# Reshaping a nanobody against an ABM domain-containing protein

The target was an ABM domain-containing protein from a Caldilineaceae bacterium: MAWSTVVEFVHEYIVRDEARGRFELTFGPGGAWSNLFTRAAGFRGITVLRDKHTPQRFLTIEVWDSEEVRAAALHDHATAYAELEASLHPWIESSAAIGVFGIVNEATVRPPGSPRRRSADGTRGGRRPPHA

The starting binder was a nanobody (VHH): QVQLQESGGGLVQAGGSLRLSCAASGTTFSKYSVGWYRQAPGKERELVASISRDGSTYYADSVKGRFTISRDNAKNTVYLQMNSLKPEDTAVYYCAVLLGLFLGERPEALYWGQGTQVTVSS

Predicted structure:
């Protein structure tokens, strides 16, 4: 499967409270981080996740065609990337590389638009048995 | 193009000291976190020490208290002072420019030097 050949780089950031919005914008769609690699061969996108229970904690998930393609893109943009990282440093309390992952082809998530289970209506709308 | 050049390796007796240097060209070290790695024969390359842009440091447990990383941004150079050397410190030592937001035990390296041999004899 074509999707099974991509790799995902997962990073964790603990972002200072006053900088969370700026972090989200920078790493989100159209942000400075994303725009740095918009035209890079083999970059597929980035997703930013904010922890619902610990709002200073974020994960970023970069999707690339391969580790080698990502390394080449970082080398091609190294000066601009370093300047961006330096501007972000005051926002970040800590960060960690979580790992590099392959996508498993099977998903257990219900597709968007799936019908909701029929609500029980206590009026005339009750379900009849098949033989009735 | 970025080039990293290590120097200062060599043969030293156990208990001795060495100071490794890593000079960069084509980039400015002050914009990066920098790490020293080592690889002994038959072993995986391991992070030994790193220094962030703000001067914060990390050391592997096996070298803590014996090795000191430092940087001189004016000379575009990073150093590893290695004291109380042991035979198990024998390895090729590499300097690396790190992606600056990923410090600690498993940072990501962007550029690598060619390495310098350190041999500690008993």
């Amino acid at each position: 499967m074509a999707w099974s050949t991509v790799v995902e780089f997962v990073h964790e950031y603990i972002v200072r409270d006053e900088a969370r919005g700026r972090f989200e914008l920078t790493f989100g769609p159209g942000g400075a981080w994303s725009n740095l690699f918009t035209r890079a061969a083999g970059f597929r996108g980035i997703t930013v996740l904010r922890d619902k229970h610990t709002p200073q904690r974020f994960l970023t998930i970069e999707v690339w065609d391969s580790e080698e393609v990502r390394a080449a893109a970082l080398h091609d943009h190294a000066t601009a990337y370093a300047e961006l990282e330096a501007s972000l440093h005051p926002w970040i309390e800590s960060s960690a590389a979580i790992g590099v992952f392959g996508i498993v082809n099977e998903a257990t998530v219900r597709p968007p638009g799936s019908p909701r289970r029929r609500s029980a209506d206590g009026t005339r709308g009750g379900r009849r048995p098949p033989h009735a | 193009q970025v080039q990293l050049q290590e120097s200062g390796g060599g043969l030293v007796q156990a208990g001795g000291s060495l100071r490794l240097s890593c000079a960069a060209s084509g980039t400015t070290f002050s914009k990066y976190s920098v790490g020293w790695y080592r690889q002994a024969p038959g072993k995986e390359r391991e992070l030994v020490a790193s220094i962030s842009r703000d001067g914060s440091t990390y050391y592997a447990d096996s070298v803590k208290g014996r090795f000191t990383i430092s940087r001189d941004n004016a000379k575009n150079t990073v150093y590893l002072q290695m004291n109380s050397l042991k035979p198990e410190d024998t390895a090729v030592y590499y300097c690396a420019v790190l992606l600056g937001l990923f410090l600690g035990e498993r940072p990501e390296a962007l550029y690598w030097g060619q390495g310098t041999q350190v041999t500690v004899s008993s």

The site spanned a helical stretch of the target, from R70 to H89, and neighbouring strands carrying F9, H11, Y13 and E93 to I98. Numbering is sequential along each chain and follows no antibody scheme. All structures and binding effects here were computed, not measured.

Each candidate was built from the best design so far, called the reference, and compared with it.

## CDR1 and the target's helical face

The first candidate carried V34F in CDR1. The starting nanobody had no reliable placement on the target, so V34 had no contacts to assign. The candidate ranked higher and became the reference. F34 made no lasting contact with the target, so any benefit was probably indirect, perhaps through support of the binding loops.

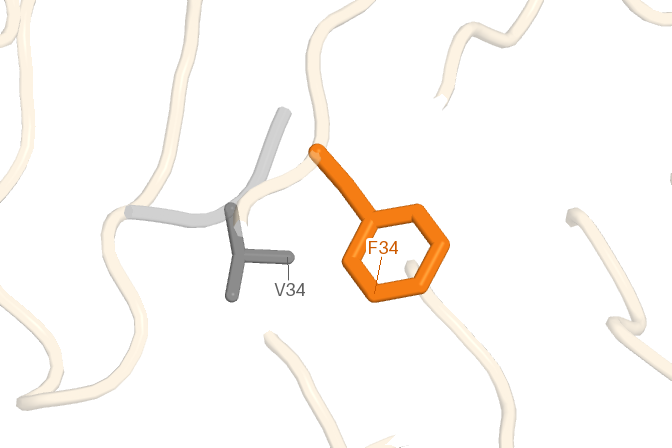
V34F is shown with the old side chain gray and the new one orange; target residues, blue in close-ups, are too distant to appear here. The close-ups each come from a single predicted structure, whose polar contacts are dashed; the text counts only contacts that most of the models share.

Next, Y32W was paired with L103P in CDR3. Y32 had hydrogen-bonded to target H75, while L103 had no regular partner. The pair ranked higher, and both swaps were kept. W32 lay against target L74 and A78, and P103 stayed free. Elsewhere, binder G26, L101 and E108 gained contacts with target H75, H89 and F9, respectively, while F102 left target S95. The broad indole may have suited this nonpolar patch, and proline may have stiffened CDR3, but neither was tested alone.

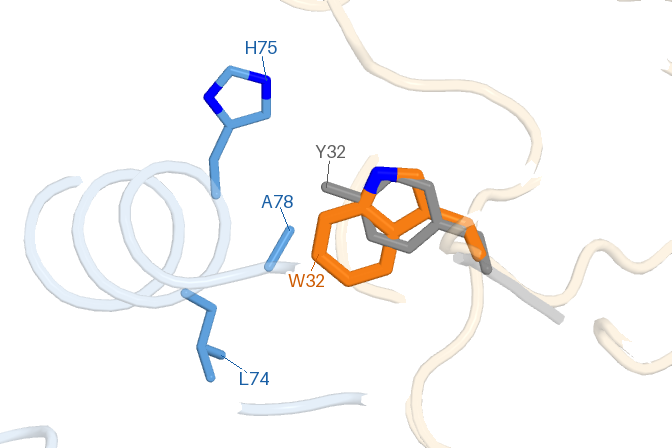
Y32W is shown with target L74, H75 and A78.

## The loops facing target E85 and H75

G100H replaced a CDR3 glycine whose backbone hydrogen-bonded to target E85. It ranked far lower, and the nanobody could no longer be placed reliably. Glycine fits tight spaces and allows unusual backbone angles, either of which might have mattered here.

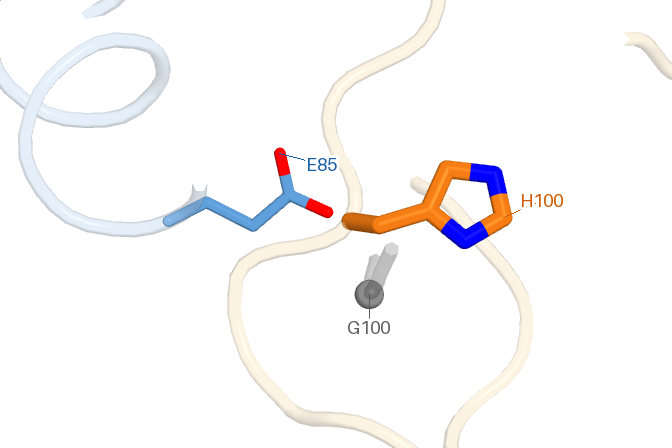
G100H is shown with target E85.

G100R put a positive charge at the same position, beside the backbone bond to target E85. This candidate also ranked far lower, with no dependable binding arrangement. Arginine can pair with glutamate, but that possibility apparently did not make up for losing glycine.

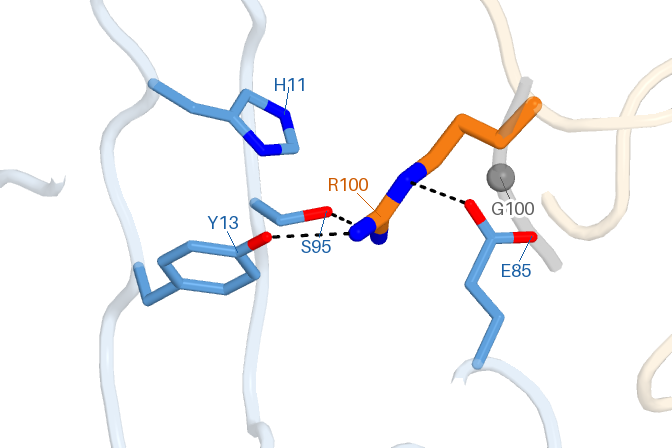
G100R is shown with target H11, Y13, E85 and S95.

L101Y changed a leucine that rested on target E85, A86 and H89. The result ranked far below the reference and had no settled position. The longer, more rigid tyrosine may not have fitted against the helix.

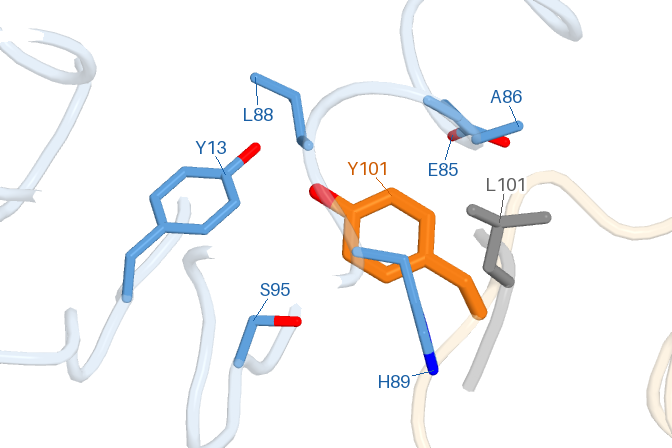
L101Y is shown among target residues including E85, A86, L88 and H89.

In CDR1, T27D replaced a threonine that only grazed target H75. It ranked far lower, leaving the complex uncertain. So slight a contact did not explain the drop; the added charge may have disturbed the loop.

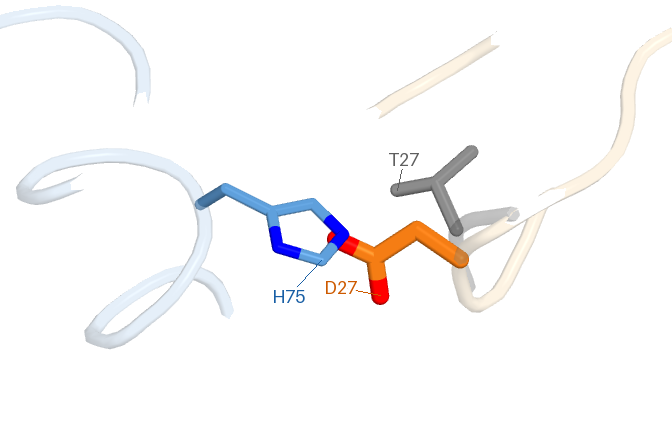
T27D is overlaid on the earlier design's pose, beside target H75.

## CDR3 and the target's strand

E105S shortened a glutamate that just brushed target S95. This swap ranked higher and was carried forward. S105 nestled against S95, hydrogen-bonding to its backbone and side chain. Binder R106 also paired backbone to backbone with S95, and F102 reached target L88, although L101 lost target E85 and H89, and E108 lost target F9. The smaller residue plausibly let the loop approach the strand.

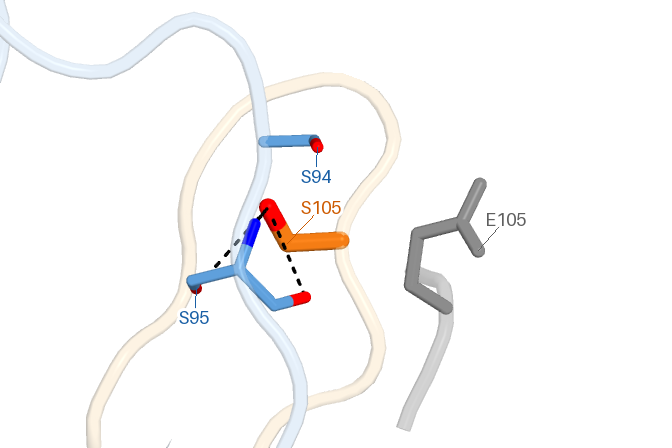
E105S is shown with target S94 and S95.

## CDR1 around target A78

G26Q and K31F came together. The G26 backbone had bonded to target H75, and K31 had leaned on target A78 and T79. The candidate ranked about level with the reference and was not kept. Q26 touched and hydrogen-bonded to H75, F31 met target T79 and A82, and binder T28 reached A78. These contacts seemed to be a roughly even trade for the old ones.

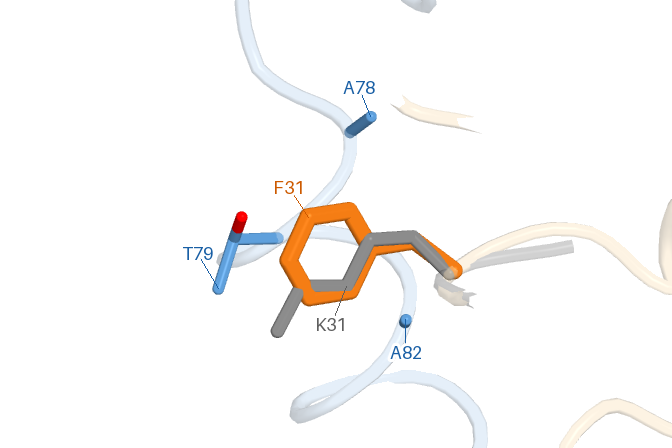
K31F is shown with target A78, T79 and A82.

K31Y alone replaced the same lysine on target A78 and T79. The ranking was essentially unchanged, so lysine stayed. Y31 touched only A78, suggesting that this position tolerated a ring without profiting from it.

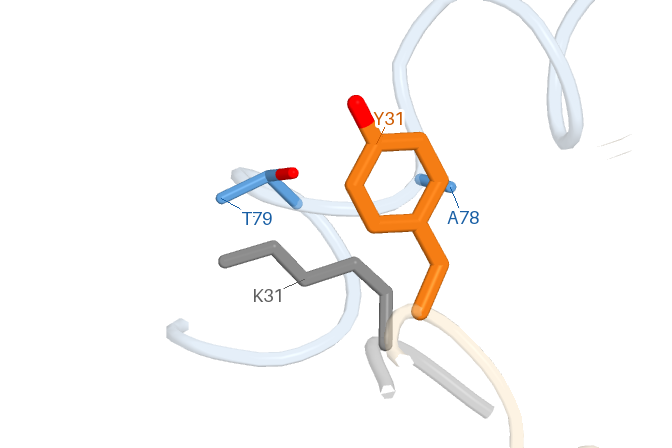
K31Y is shown with target A78 and T79.

## The loops across helix and strand

S105L with L110F altered both the serine bonded to target S95 and a CDR3 leucine seated on target A71 and L74. Together they ranked far lower and gave no trustworthy complex. Leucine lacks serine's hydroxyl, and phenylalanine might have crowded the helix; either could have been responsible.

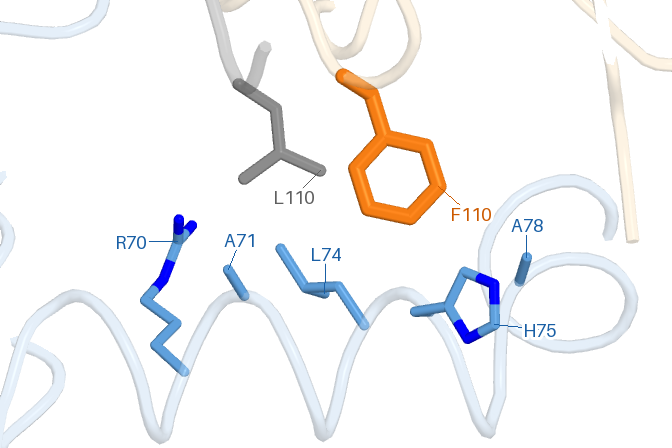
L110F is shown with target R70, A71, L74, H75 and A78.

G100I introduced a branched side chain where the glycine backbone bonded to target E85. It ranked far lower, and its placement was unresolved. With three chemically different replacements faring alike, space or backbone shape seemed a likelier constraint than charge.

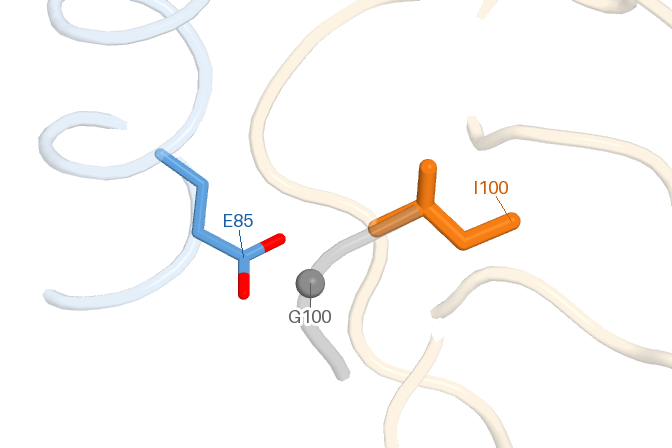
G100I is overlaid on the earlier design's pose, beside target E85.

Another candidate combined W32F and S105A. In the reference, W32 covered target H75 and A78, and S105 bonded to target S95. The combination ranked far lower. The nanobody shifted, putting F32 on target A78, T79 and A82, while A105 held S95 through its backbone only. Binder L99 and L110 gained contacts, but G26, K31 and R53 lost theirs with target H75, T79 and A82, respectively. The smaller ring, the missing hydroxyl or both may have caused the slide.

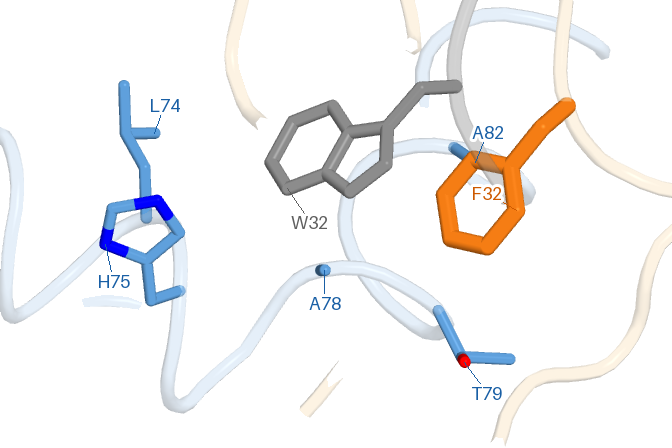
W32F is shown with target L74, H75, A78, T79 and A82.

## The end of CDR3 near target A71

L110E placed an acid where leucine had touched target A71 and L74. Ranking far lower, this candidate had no convincing fit. Burying a charge against nonpolar side chains was probably costly.

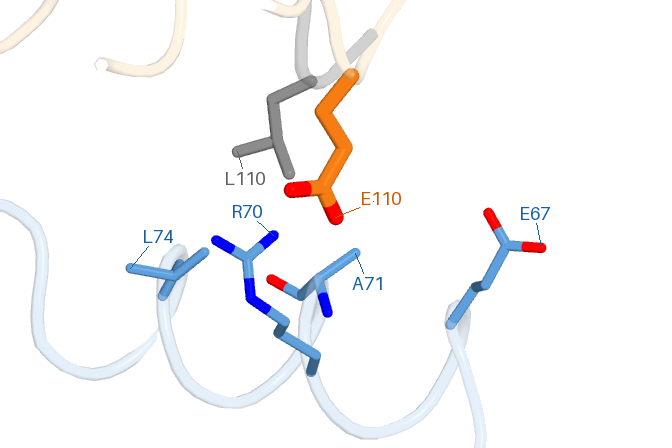
L110E is overlaid on the earlier design's pose, with target E67, R70, A71 and L74.

One position along, Y111D replaced a tyrosine that lay on target A71 and hydrogen-bonded to its backbone. The candidate ranked higher and took over as the reference. D111 hydrogen-bonded to target H75, which also gained contact with binder L110 and lost its bond to binder G26. A short carboxylate may have been a better partner for that histidine.

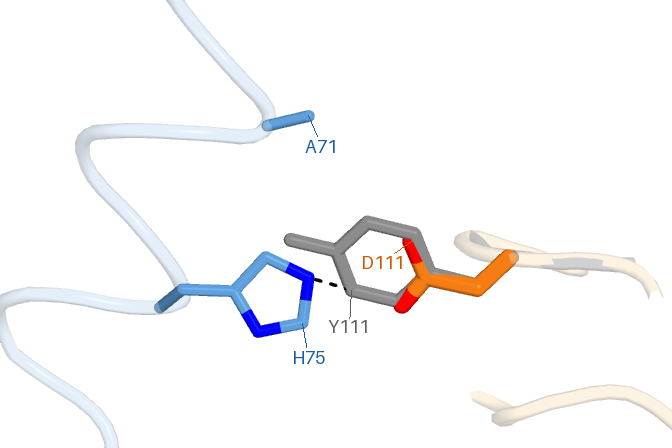
Y111D is shown with target A71 and H75.

## CDR3 along the helical face

L99S and P103Y changed residues that, by then, rested on target Y81 and H89, respectively. The pair ranked far lower. S99 hydrogen-bonded to target E85, and Y103 found no stable partner. Binder T27 and L101 gained contacts, but F102 came away from target E85, L88 and H89. Losing that aromatic packing probably outweighed the gains, though neither swap could be singled out.

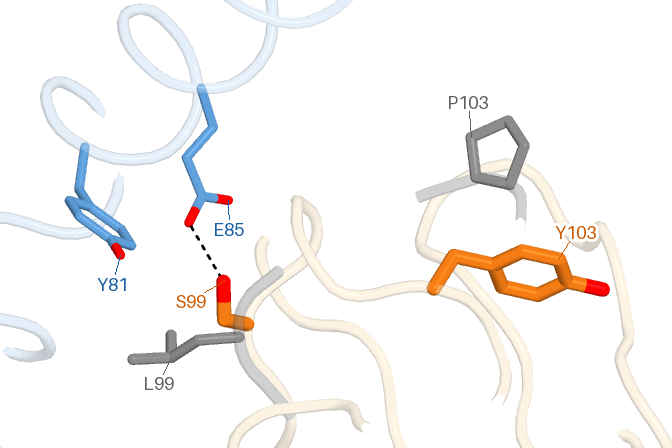
P103Y and L99S are shown with target Y81 and E85, with the old binder laid onto the new pose.

L110Q substituted a neutral amide for the leucine now touching target A71, L74 and H75. It ranked far below the reference, with no well-defined complex. Since glutamate had fared similarly, lost hydrophobic contact was a likelier cause than charge alone.

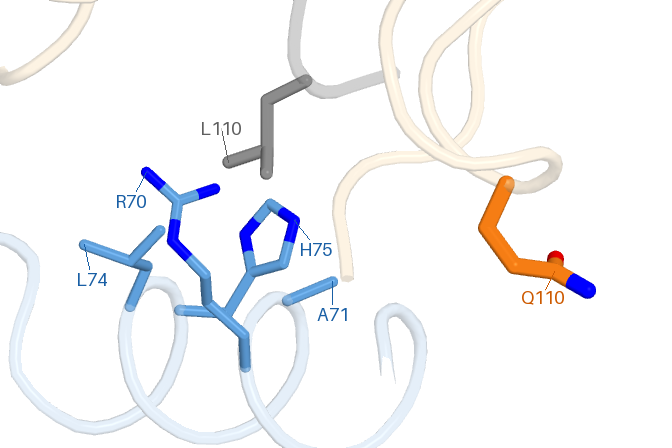
L110Q is overlaid on the earlier design's pose, with target R70, A71, L74 and H75.

K31Y was then combined with G100L, changing the lysine on target A78 and T79 and the glycine bonded to target E85. This candidate ranked lower and was set aside. Y31 kept the lysine's partners and added a hydrogen bond to T79, but L100 lost the backbone bond and only skimmed E85. Because K31Y had been neutral in an earlier reference, G100L was the likelier cause.

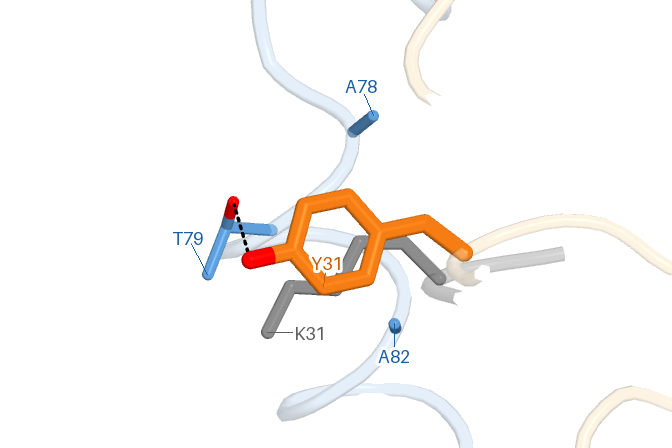
K31Y is shown with target A78, T79 and A82.

## The whole interface

The best design carried Y32W, V34F, L103P, E105S and Y111D. It ranked far higher than the start and had a confidently predicted interface.

Its sequence was: QVQLQESGGGLVQAGGSLRLSCAASGTTFSKWSFGWYRQAPGKERELVASISRDGSTYYADSVKGRFTISRDNAKNTVYLQMNSLKPEDTAVYYCAVLLGLFPGSRPEALDWGQGTQVTVSS

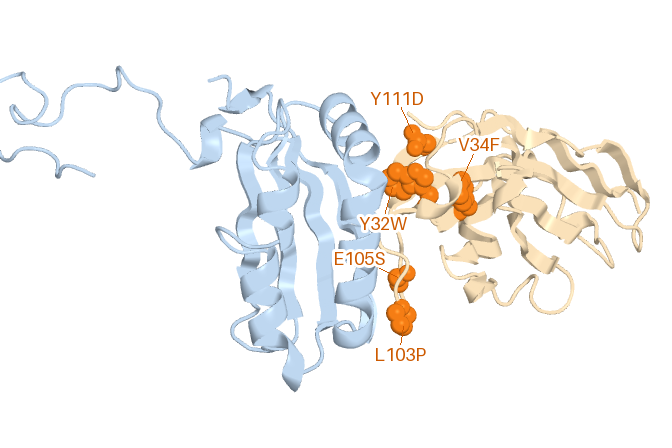
The final complex is shown with the target pale blue, the binder pale orange and the side chains changed from the start as orange spheres.

Along the target's helical face, the predictions favored nonpolar packing: a large aromatic at binder position 32 over L74, H75 and A78, leucine at 110 on A71, L74 and H75, and leucine at 99 on Y81. Binder F102 covered target E85, L88, H89 and I92, with P103 alongside. Phenylalanine was preferred at 34 despite making no lasting contact.

The favored polar partners were binder D111 for target H75, and binder R53 and the G100 backbone for target E85. Binder E108 met target H11 and R70, while R106 paired with the target's backbone at S95 and A97. Serine was preferred at 105, possibly for enabling that pairing, although its own contacts did not persist in the final model.

The predictions argued against replacing G100, making position 110 polar, or placing aspartate at 27 or tyrosine at 101. Aromatics at 31 brought no evident advantage, and new hydrogen bonds did not appear to repay the loss of F102's packing.